The binder covered one flank of an anti-sigma regulatory factor (a Ser/Thr protein kinase) from Beggiatoa. This surface comprised the edge of the target's N-terminal β-strand, the helix beside it and a nearby loop.

Target sequence: MPQLCLQIQSQLENVALIGTSVKGICSLTPLSTELTDALQIAIVEWLNNVIEHSYSYSTVQWITVEITLTRQSLLLSVTDNGLGLQSCLLNEATLPVIDPNDIENLPEGGFGLAIIKQIMDEVVYYSTGYKHTLWMKKHLQPDES

Starting 63-residue minibinder: MTLEEIKEKLKEEESKYDFKNFKFILSNLEDDDDDDDEDEVLKFYRVFYKAFKEFLNKKKKKQ

In silico complex, binder last:
């Protein structure tokens, strides 16, 4: 099963490589363009939150992204070695009522994770020592025979 | 393109740009299921190669 492991320094311009790679790999799946565009945006927002909140805007830290594609699943993980995300940002992962006409008050980090949880079938955030990982899995629906 | 040709082109693109700010590894993980289809692995690598080139082209053309 093919895997891509990308490591970027915590600079906002490098986040785009992750987004483009996720979108590109999704084109091999039956997922719709609308869903994969939303996933790309949400992943980029999550990476921005890591840079801002786990790394406090440091530009010399590393983020590791792993993308694995099987016939049944798309697997993504995002790992950092920073401070980790605060529990309040993680609790915003329960979907707030989002009013499209009141988007000025959207929480920065919670909004990205909320979208990820809507798109992905499994989402787990865990820490082991100083490593913090957002792990995601989307079940693909292959052609049944 | 073969798998070796894709790896060569990725190395070629790597040498053109300063990569001190990112690294990548393409691998084919073994599992107990016999679902390693070389065509699917090639498609995966080609898609990343295309995305990587598009990212590099955008980076060169940014004002």
């Amino acid at each position: 099963m093919p895997q891509l492991c990308l490591q970027i320094q915590s600079q906002l311009e490098n986040v785009a490589l992750i987004g483009t790679s996720v979108k590109g790999i999704c084109s091999l799946t039956p997922l719709s363009t609308e869903l994969t565009d939303a996933l790309q945006i949400a992943i980029v927002e999550w990476l921005n939150n890591v840079i801002e909140h786990s790394y406090s805007y440091s530009t010399v830290q590393w983020i590791t992204v792993e993308i694995t594609l099987t016939r049944q699943s798309l697997l993504l993980s995002v790992t950092d070695n920073g401070l980790g995300l605060q529990s309040c940002l993680l609790n915003e992962a329960t979907l707030p009522v989002i009013d499209p006409n009141d988007i000025e008050n959207l929480p920065e980090g919670g909004f990205g994770l909320a979208i990820i949880k809507q798109i992905m079938d499994e989402v787990v955030y865990y820490s082991t020592g100083y490593k913090h990982t957002l792990w995601m899995k989307k079940h693909l629906q292959p052609d049944e025979s | 393109m073969t798998l070796e040709e894709i790896k060569e082109k990725l190395k070629e693109e790597e040498s053109k740009y300063d990569f001190k700010n990112f690294k990548f590894i393409l691998s084919n993980l073994e599992d107990d299921d016999d679902d390693d289809d070389e065509d699917e692995v090639l498609k995966f690598y080609r898609v990343f190669y295309k995305a990587f080139k598009e990212f590099l082209n955008k980076k060169k053309k940014k004002q």

All structures and binding outcomes described here were computed, and no affinity measurement supports them. In the starting model, a binder strand paired backbone to backbone with target Met1, Gln3, Cys5, Gln7 and Gln9, while the binder's second helix lay against the target helix. Mutations always refer to the binder. Each mutant was compared with the parent, the best design up to that point.

The first mutant, K43E, reversed the charge of a helix lysine that rested against target Leu28. The predicted effect was essentially neutral. Glu43 made the same contact, which probably depended on the hydrocarbon stem that both side chains share.

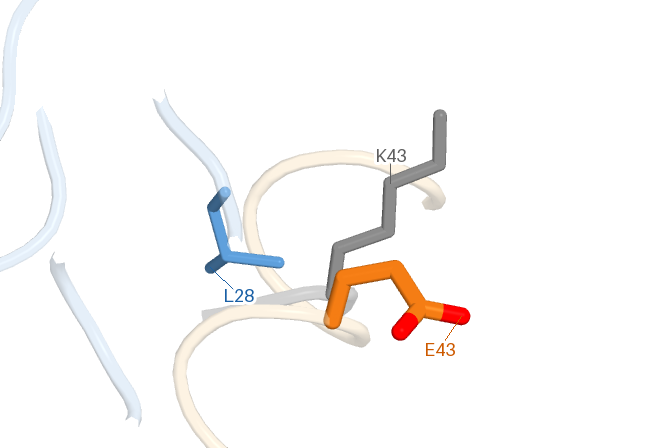
K43E beside target Leu28, with the old side chain gray, the new one orange and target residues blue, as in all close-ups. Only one of the repeated predictions is pictured each time, with dashes for its possible hydrogen bonds; the text goes by what most predictions agree on, which may be fewer bonds.

F24A/F52G removed two aromatic rings, one in the strand against target Leu6 and one in the helix against target Leu17. The mutant ranked far lower and had no reliable binding pose. Lost hydrophobic packing and the poor helix propensity of glycine could both have contributed.

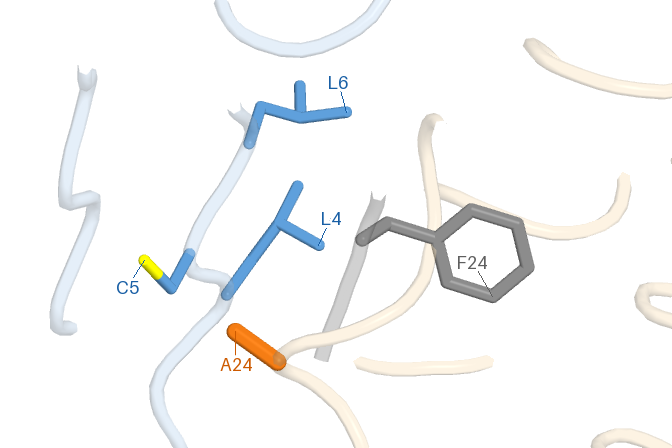
F24A overlaid on the parent's pose, with target Leu4, Cys5 and Leu6.

F44M/F55R changed two helix residues. Phe44 sat among target Pro2, Gln3, Leu4, Ile25, Leu28 and Leu69, and Phe55 lay on target Ala16 and Leu17. The calculation strongly disfavored the pair and could not place the binder with confidence. Flexible methionine may have filled the pocket less well, or charged arginine may have suited the nonpolar patch poorly.

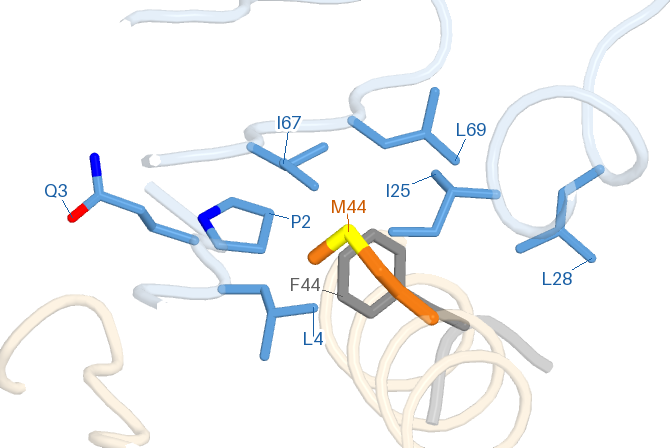
F44M among target Pro2, Gln3, Leu4, Ile25, Leu28, Ile67 and Leu69.

V41Y/F44N replaced the same pocket phenylalanine and enlarged a valine that only grazed target Pro2. The predicted effect was strongly negative, with no dependable pose. A small polar amide would be a poor match for this greasy pocket, although crowding by Tyr41 could not be excluded.

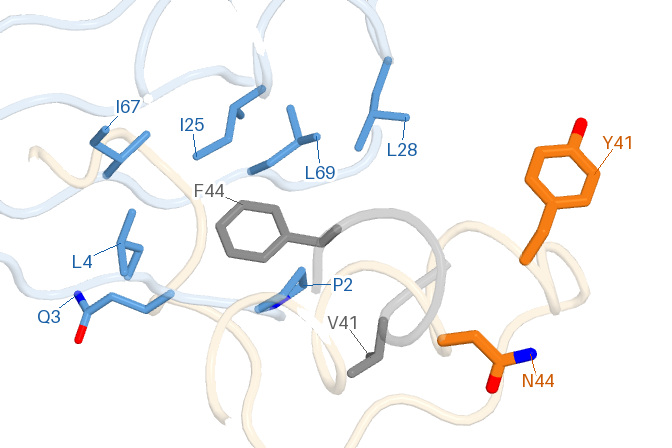
V41Y/F44N overlaid on the parent's pose, with target Pro2, Gln3, Leu4, Ile25, Leu28, Ile67 and Leu69.

N21D/D36F altered two loops. Asn21 paired its backbone with target Gln9 and hydrogen-bonded to Gln11, while Asp36 bonded to the backbone of target Met1. This mutant ranked higher and became the parent. Asp21 kept only the Gln9 pairing, Phe36 settled against target Pro2, Leu69, Thr70 and Arg71, and the backbone of binder Asp35 gained a bond to Arg71. The newly covered surface was a plausible source of the gain, but neither mutation was tested alone.

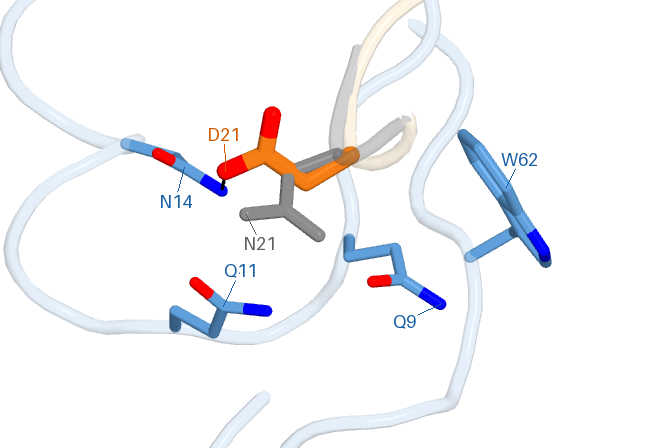
N21D with target Gln9, Gln11, Asn14 and Trp62.

F24Q/E40A exchanged the ring against target Leu6 for a polar group and removed a salt bridge to target Arg71. It was heavily disfavored by the calculation, and its position on the target was uncertain. Either loss might have been responsible.

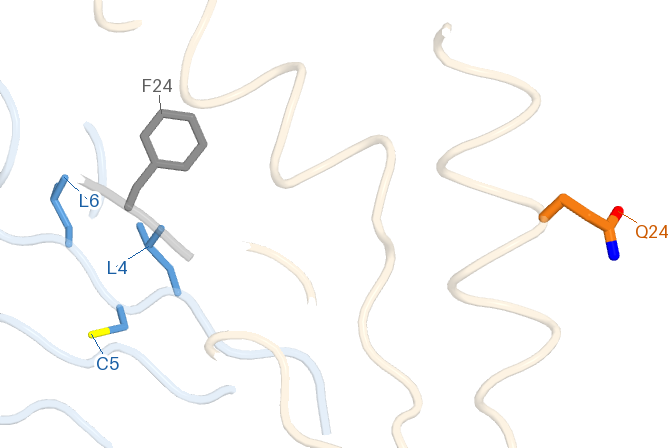
F24Q overlaid on the parent's pose, with target Leu4, Cys5 and Leu6.

D21P/S27E changed residues whose backbones paired with target Gln9 and Gln3, respectively. The ranking hardly moved, and the parent was retained. Both pairings survived, which probably explained the tolerance. Pro21 and binder Phe19 gained packing on Gln9, while binder Phe22 left target Ile8 and binder Lys59 lost its salt bridge to target Glu13.

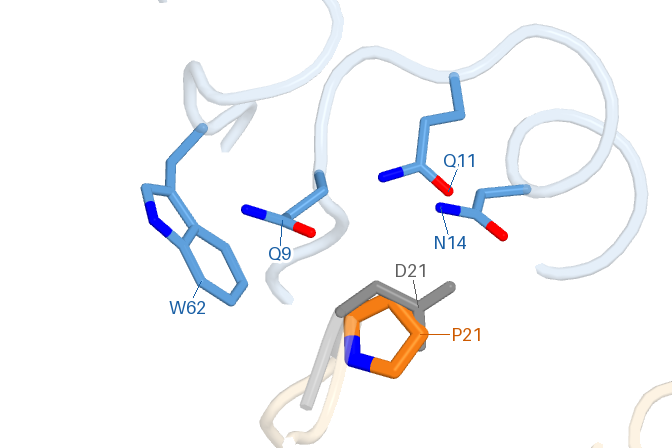
D21P with target Gln9, Gln11, Asn14 and Trp62.

K20E/S27E repeated the change opposite target Gln3 and reversed the charge of a loop lysine that lightly brushed target Gln9 and Trp62. It ranked much lower, without a credible pose. Because Glu27 had been tolerated alongside Pro21, suspicion fell on Glu20 or the combination. The lysine's faint contacts did not explain so large a drop.

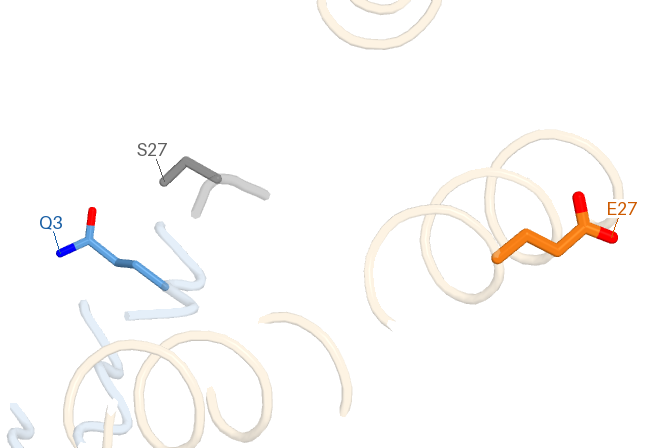
S27E overlaid on the parent's pose, with target Gln3.

D21S/F24L shortened the residue paired with target Gln9 and made the one against target Leu6 aliphatic. The predicted effect was negative. Both contacts persisted, and several were added, including a bond from the Ser21 backbone to target Asn14. However, binder Leu26 lost target Leu4 and binder Phe44 lost target Leu28, suggesting that the hydrophobic packing had shifted unfavorably.

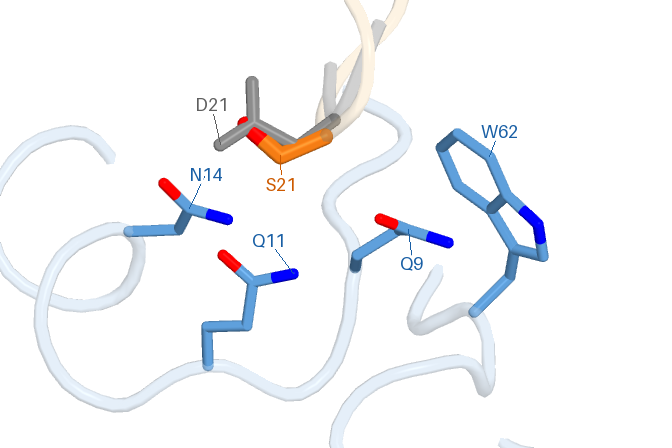
D21S with target Gln9, Gln11, Asn14 and Trp62.

A51V enlarged a helix alanine that touched target Thr20. The calculation strongly favored this mutant, which became the parent. Val51 reached both Thr20 and Ser21, and the backbone of binder Asp21 gained a bond to target Asn14. The two extra methyl groups probably filled spare room between the helices. The gain came despite binder Phe24 losing target Leu6 and binder Lys43 losing target Leu28.

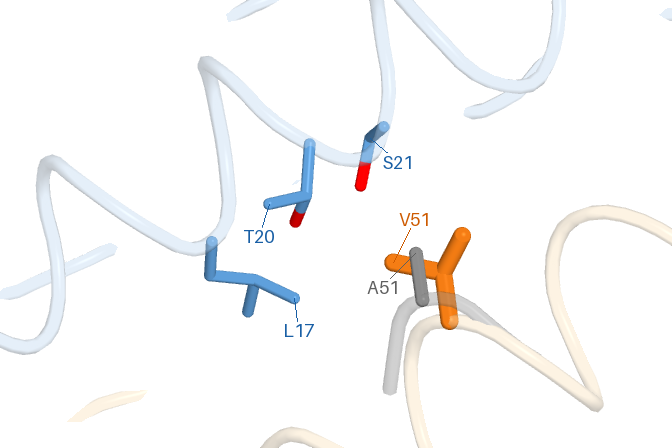
A51V with target Leu17, Thr20 and Ser21.

F22I/D31N replaced a strand phenylalanine lying on target Ile8 and neutralized a loop aspartate touching target Met1. The mutant fell far below the parent in rank, and no trustworthy pose emerged. Branched isoleucine may not have reproduced the packing of a flat ring, but the loop change could also have mattered.

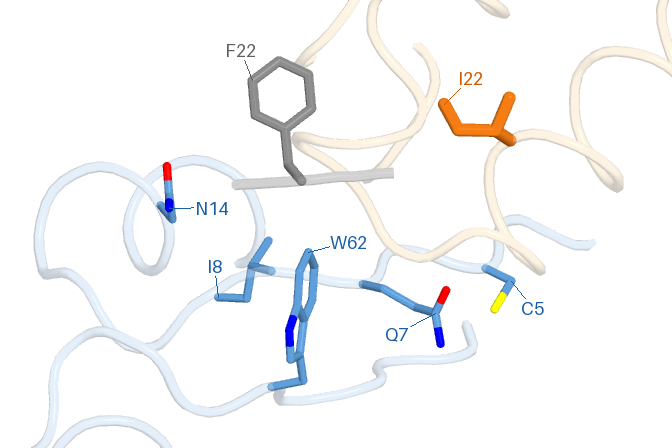
F22I overlaid on the parent's pose, with target Cys5, Gln7, Ile8, Asn14 and Trp62.

E40F/F55L changed the glutamate bridged to target Arg71 and the phenylalanine then lying on target Asn14 and Leu17. The predicted effect was large and negative. Phe40 packed against target Pro2, Leu69, Thr70 and Arg71, the patch already used by binder Phe36, which lost Pro2. Leu55 reached only Leu17. The Asp31–Met1 and Asp35–Arg71 binder–target contacts also disappeared, and new contacts elsewhere did not compensate. Competition between the rings, the missing salt bridge and the smaller residue at 55 were all possible causes.

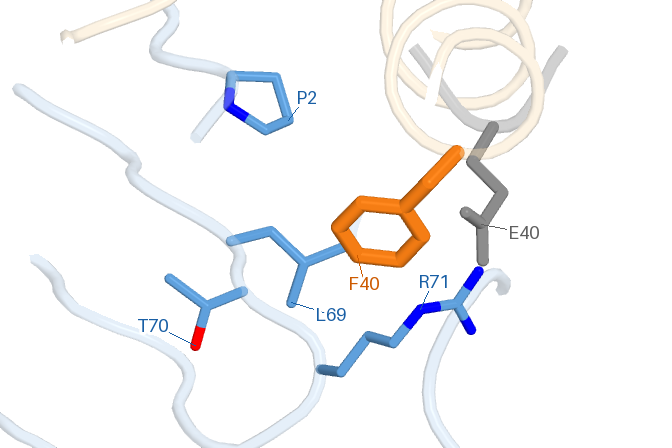
E40F with target Pro2, Leu69, Thr70 and Arg71.

E8K/D35K reversed two charges. Glu8, in the first helix, had no persistent target contact, and Asp35 bonded to target Arg71 through its backbone. The pair was favored by the calculation and carried forward. Lys8 likewise stayed clear of the target, Lys35 kept the backbone bond, and binder Phe36 additionally reached target Met1. These small differences did not clearly explain the gain, though reduced repulsion within the very acidic binder loop may have helped.

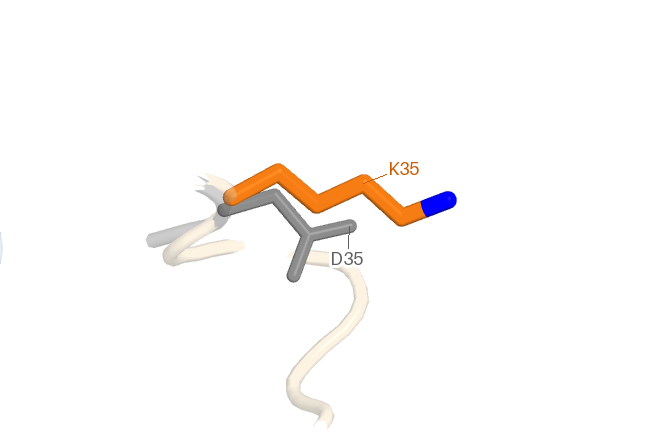
D35K, with no target residue near enough to be drawn.

D31N/K59R altered the aspartate touching target Met1 and a lysine that packed against and formed a salt bridge with target Glu13 while hydrogen-bonding to Asn14. It ranked far lower and could not be positioned reliably. Both changes were conservative, and their effects could not be separated. D31N had now appeared in two strongly disfavored mutants, but never alone.

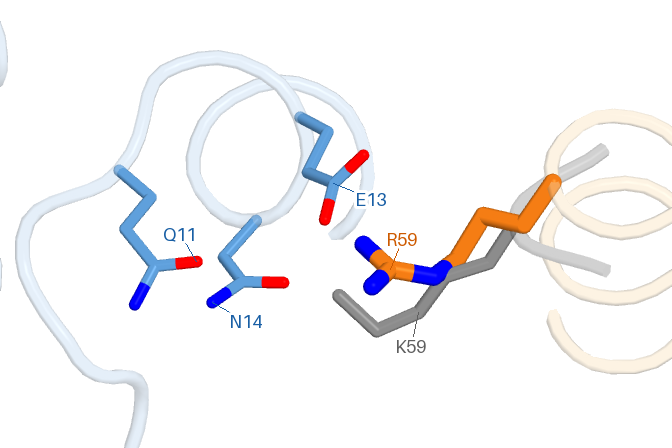
K59R overlaid on the parent's pose, with target Gln11, Glu13 and Asn14.

I25T placed a polar side chain on a strand residue whose backbone paired with target Cys5. The calculation showed no real preference, so the parent stood. The pairing remained, although binder Phe52 lost contact with target Leu17. Threonine, β-branched like isoleucine, probably supported the strand equally well.

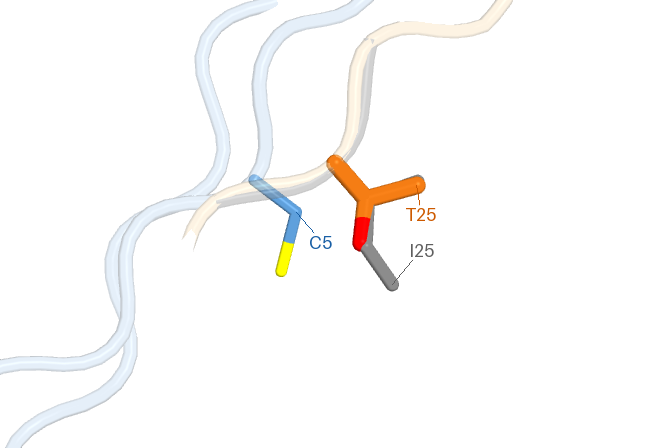
I25T with target Cys5.

D21H/L26Y replaced a leucine lying on target Leu4 and an aspartate that by then paired with and packed on target Gln9, bonded to Asn14 and sat near the like charge of Glu13. The predicted effect was sharply negative. His21 kept Gln9 but lost Asn14, and Tyr26 left Leu4 and merely skimmed Gln3. The middle of the strand gained packing, but binder Asn28, Asp34 and Val47 lost contacts with target Met1, Arg71 and Ile25, respectively. The lost bonds and a poor fit of the bulky tyrosine likely outweighed any relief of charge repulsion.

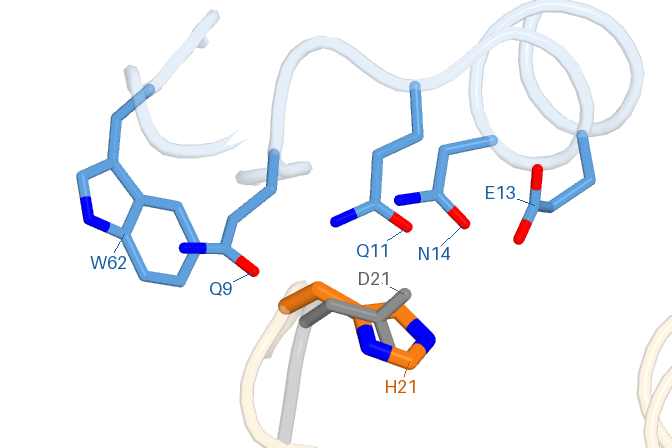
D21H with target Gln9, Gln11, Glu13, Asn14 and Trp62.

F22Y added a hydroxyl to the ring lying on target Ile8. This mutant was strongly disfavored. Tyr22 made only glancing contact with target Gln7, Ile8 and Trp62, suggesting that the site could not accommodate the polar tip while keeping the ring seated.

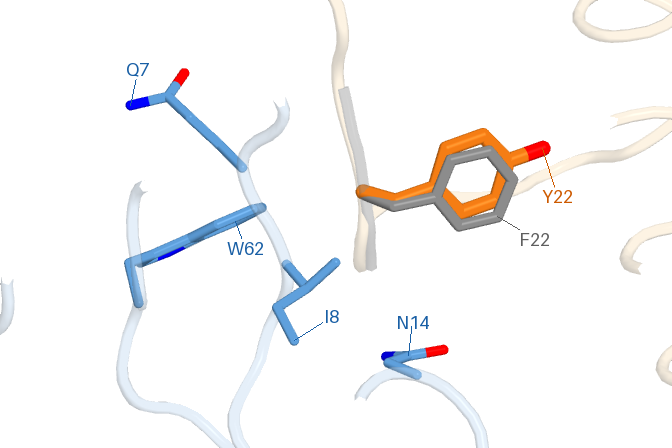
F22Y with target Gln7, Ile8, Asn14 and Trp62.

The best design overall therefore carried E8K/N21D/D35K/D36F/A51V. It ranked far higher than the starting binder, and its predicted interface was modelled with confidence.

Final sequence: MTLEEIKKKLKEEESKYDFKDFKFILSNLEDDDDKFDEDEVLKFYRVFYKVFKEFLNKKKKKQ

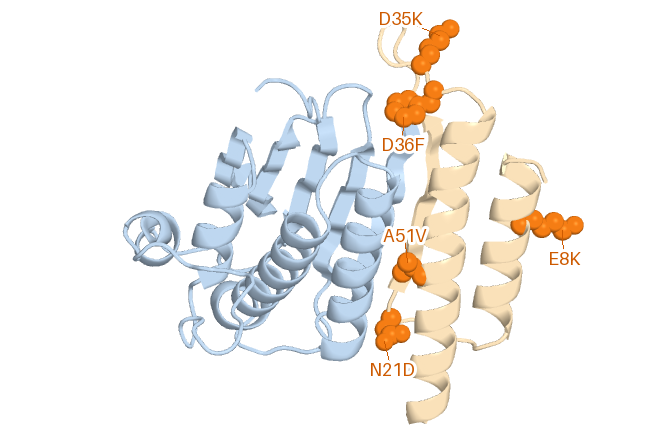
The final complex, with the target pale blue, the binder pale orange and side chains that differ from the start shown as orange spheres.

Overall, the predictions favored a binder strand paired along the target's edge from Met1 to Gln9. Side chains could vary at binder positions 21, 25 and 27 in some mutants that preserved this pairing. Between them, the favored design kept Phe22 on target Ile8 and Leu26 on target Leu4. On the binder helix, it used Phe44 in the pocket lined by target Leu4, Ile25, Leu28 and Leu69, Phe48 on Leu4 and Leu6, and Phe52 and Phe55 on Leu17. The clearest single gain came from valine at 51, against target Thr20 and Ser21. At the margins, binder Phe36 covered the patch around target Pro2 and Leu69, while binder Glu40 and Lys59 complemented the charges of target Arg71 and Glu13.

The predictions argued most directly against tyrosine at 22. Evidence from paired mutations, and thus less certain, also argued against replacing the phenylalanines at 24, 44, 52 and 55, introducing Glu20, Tyr26 or Asn31, or giving up Glu40 or Lys59.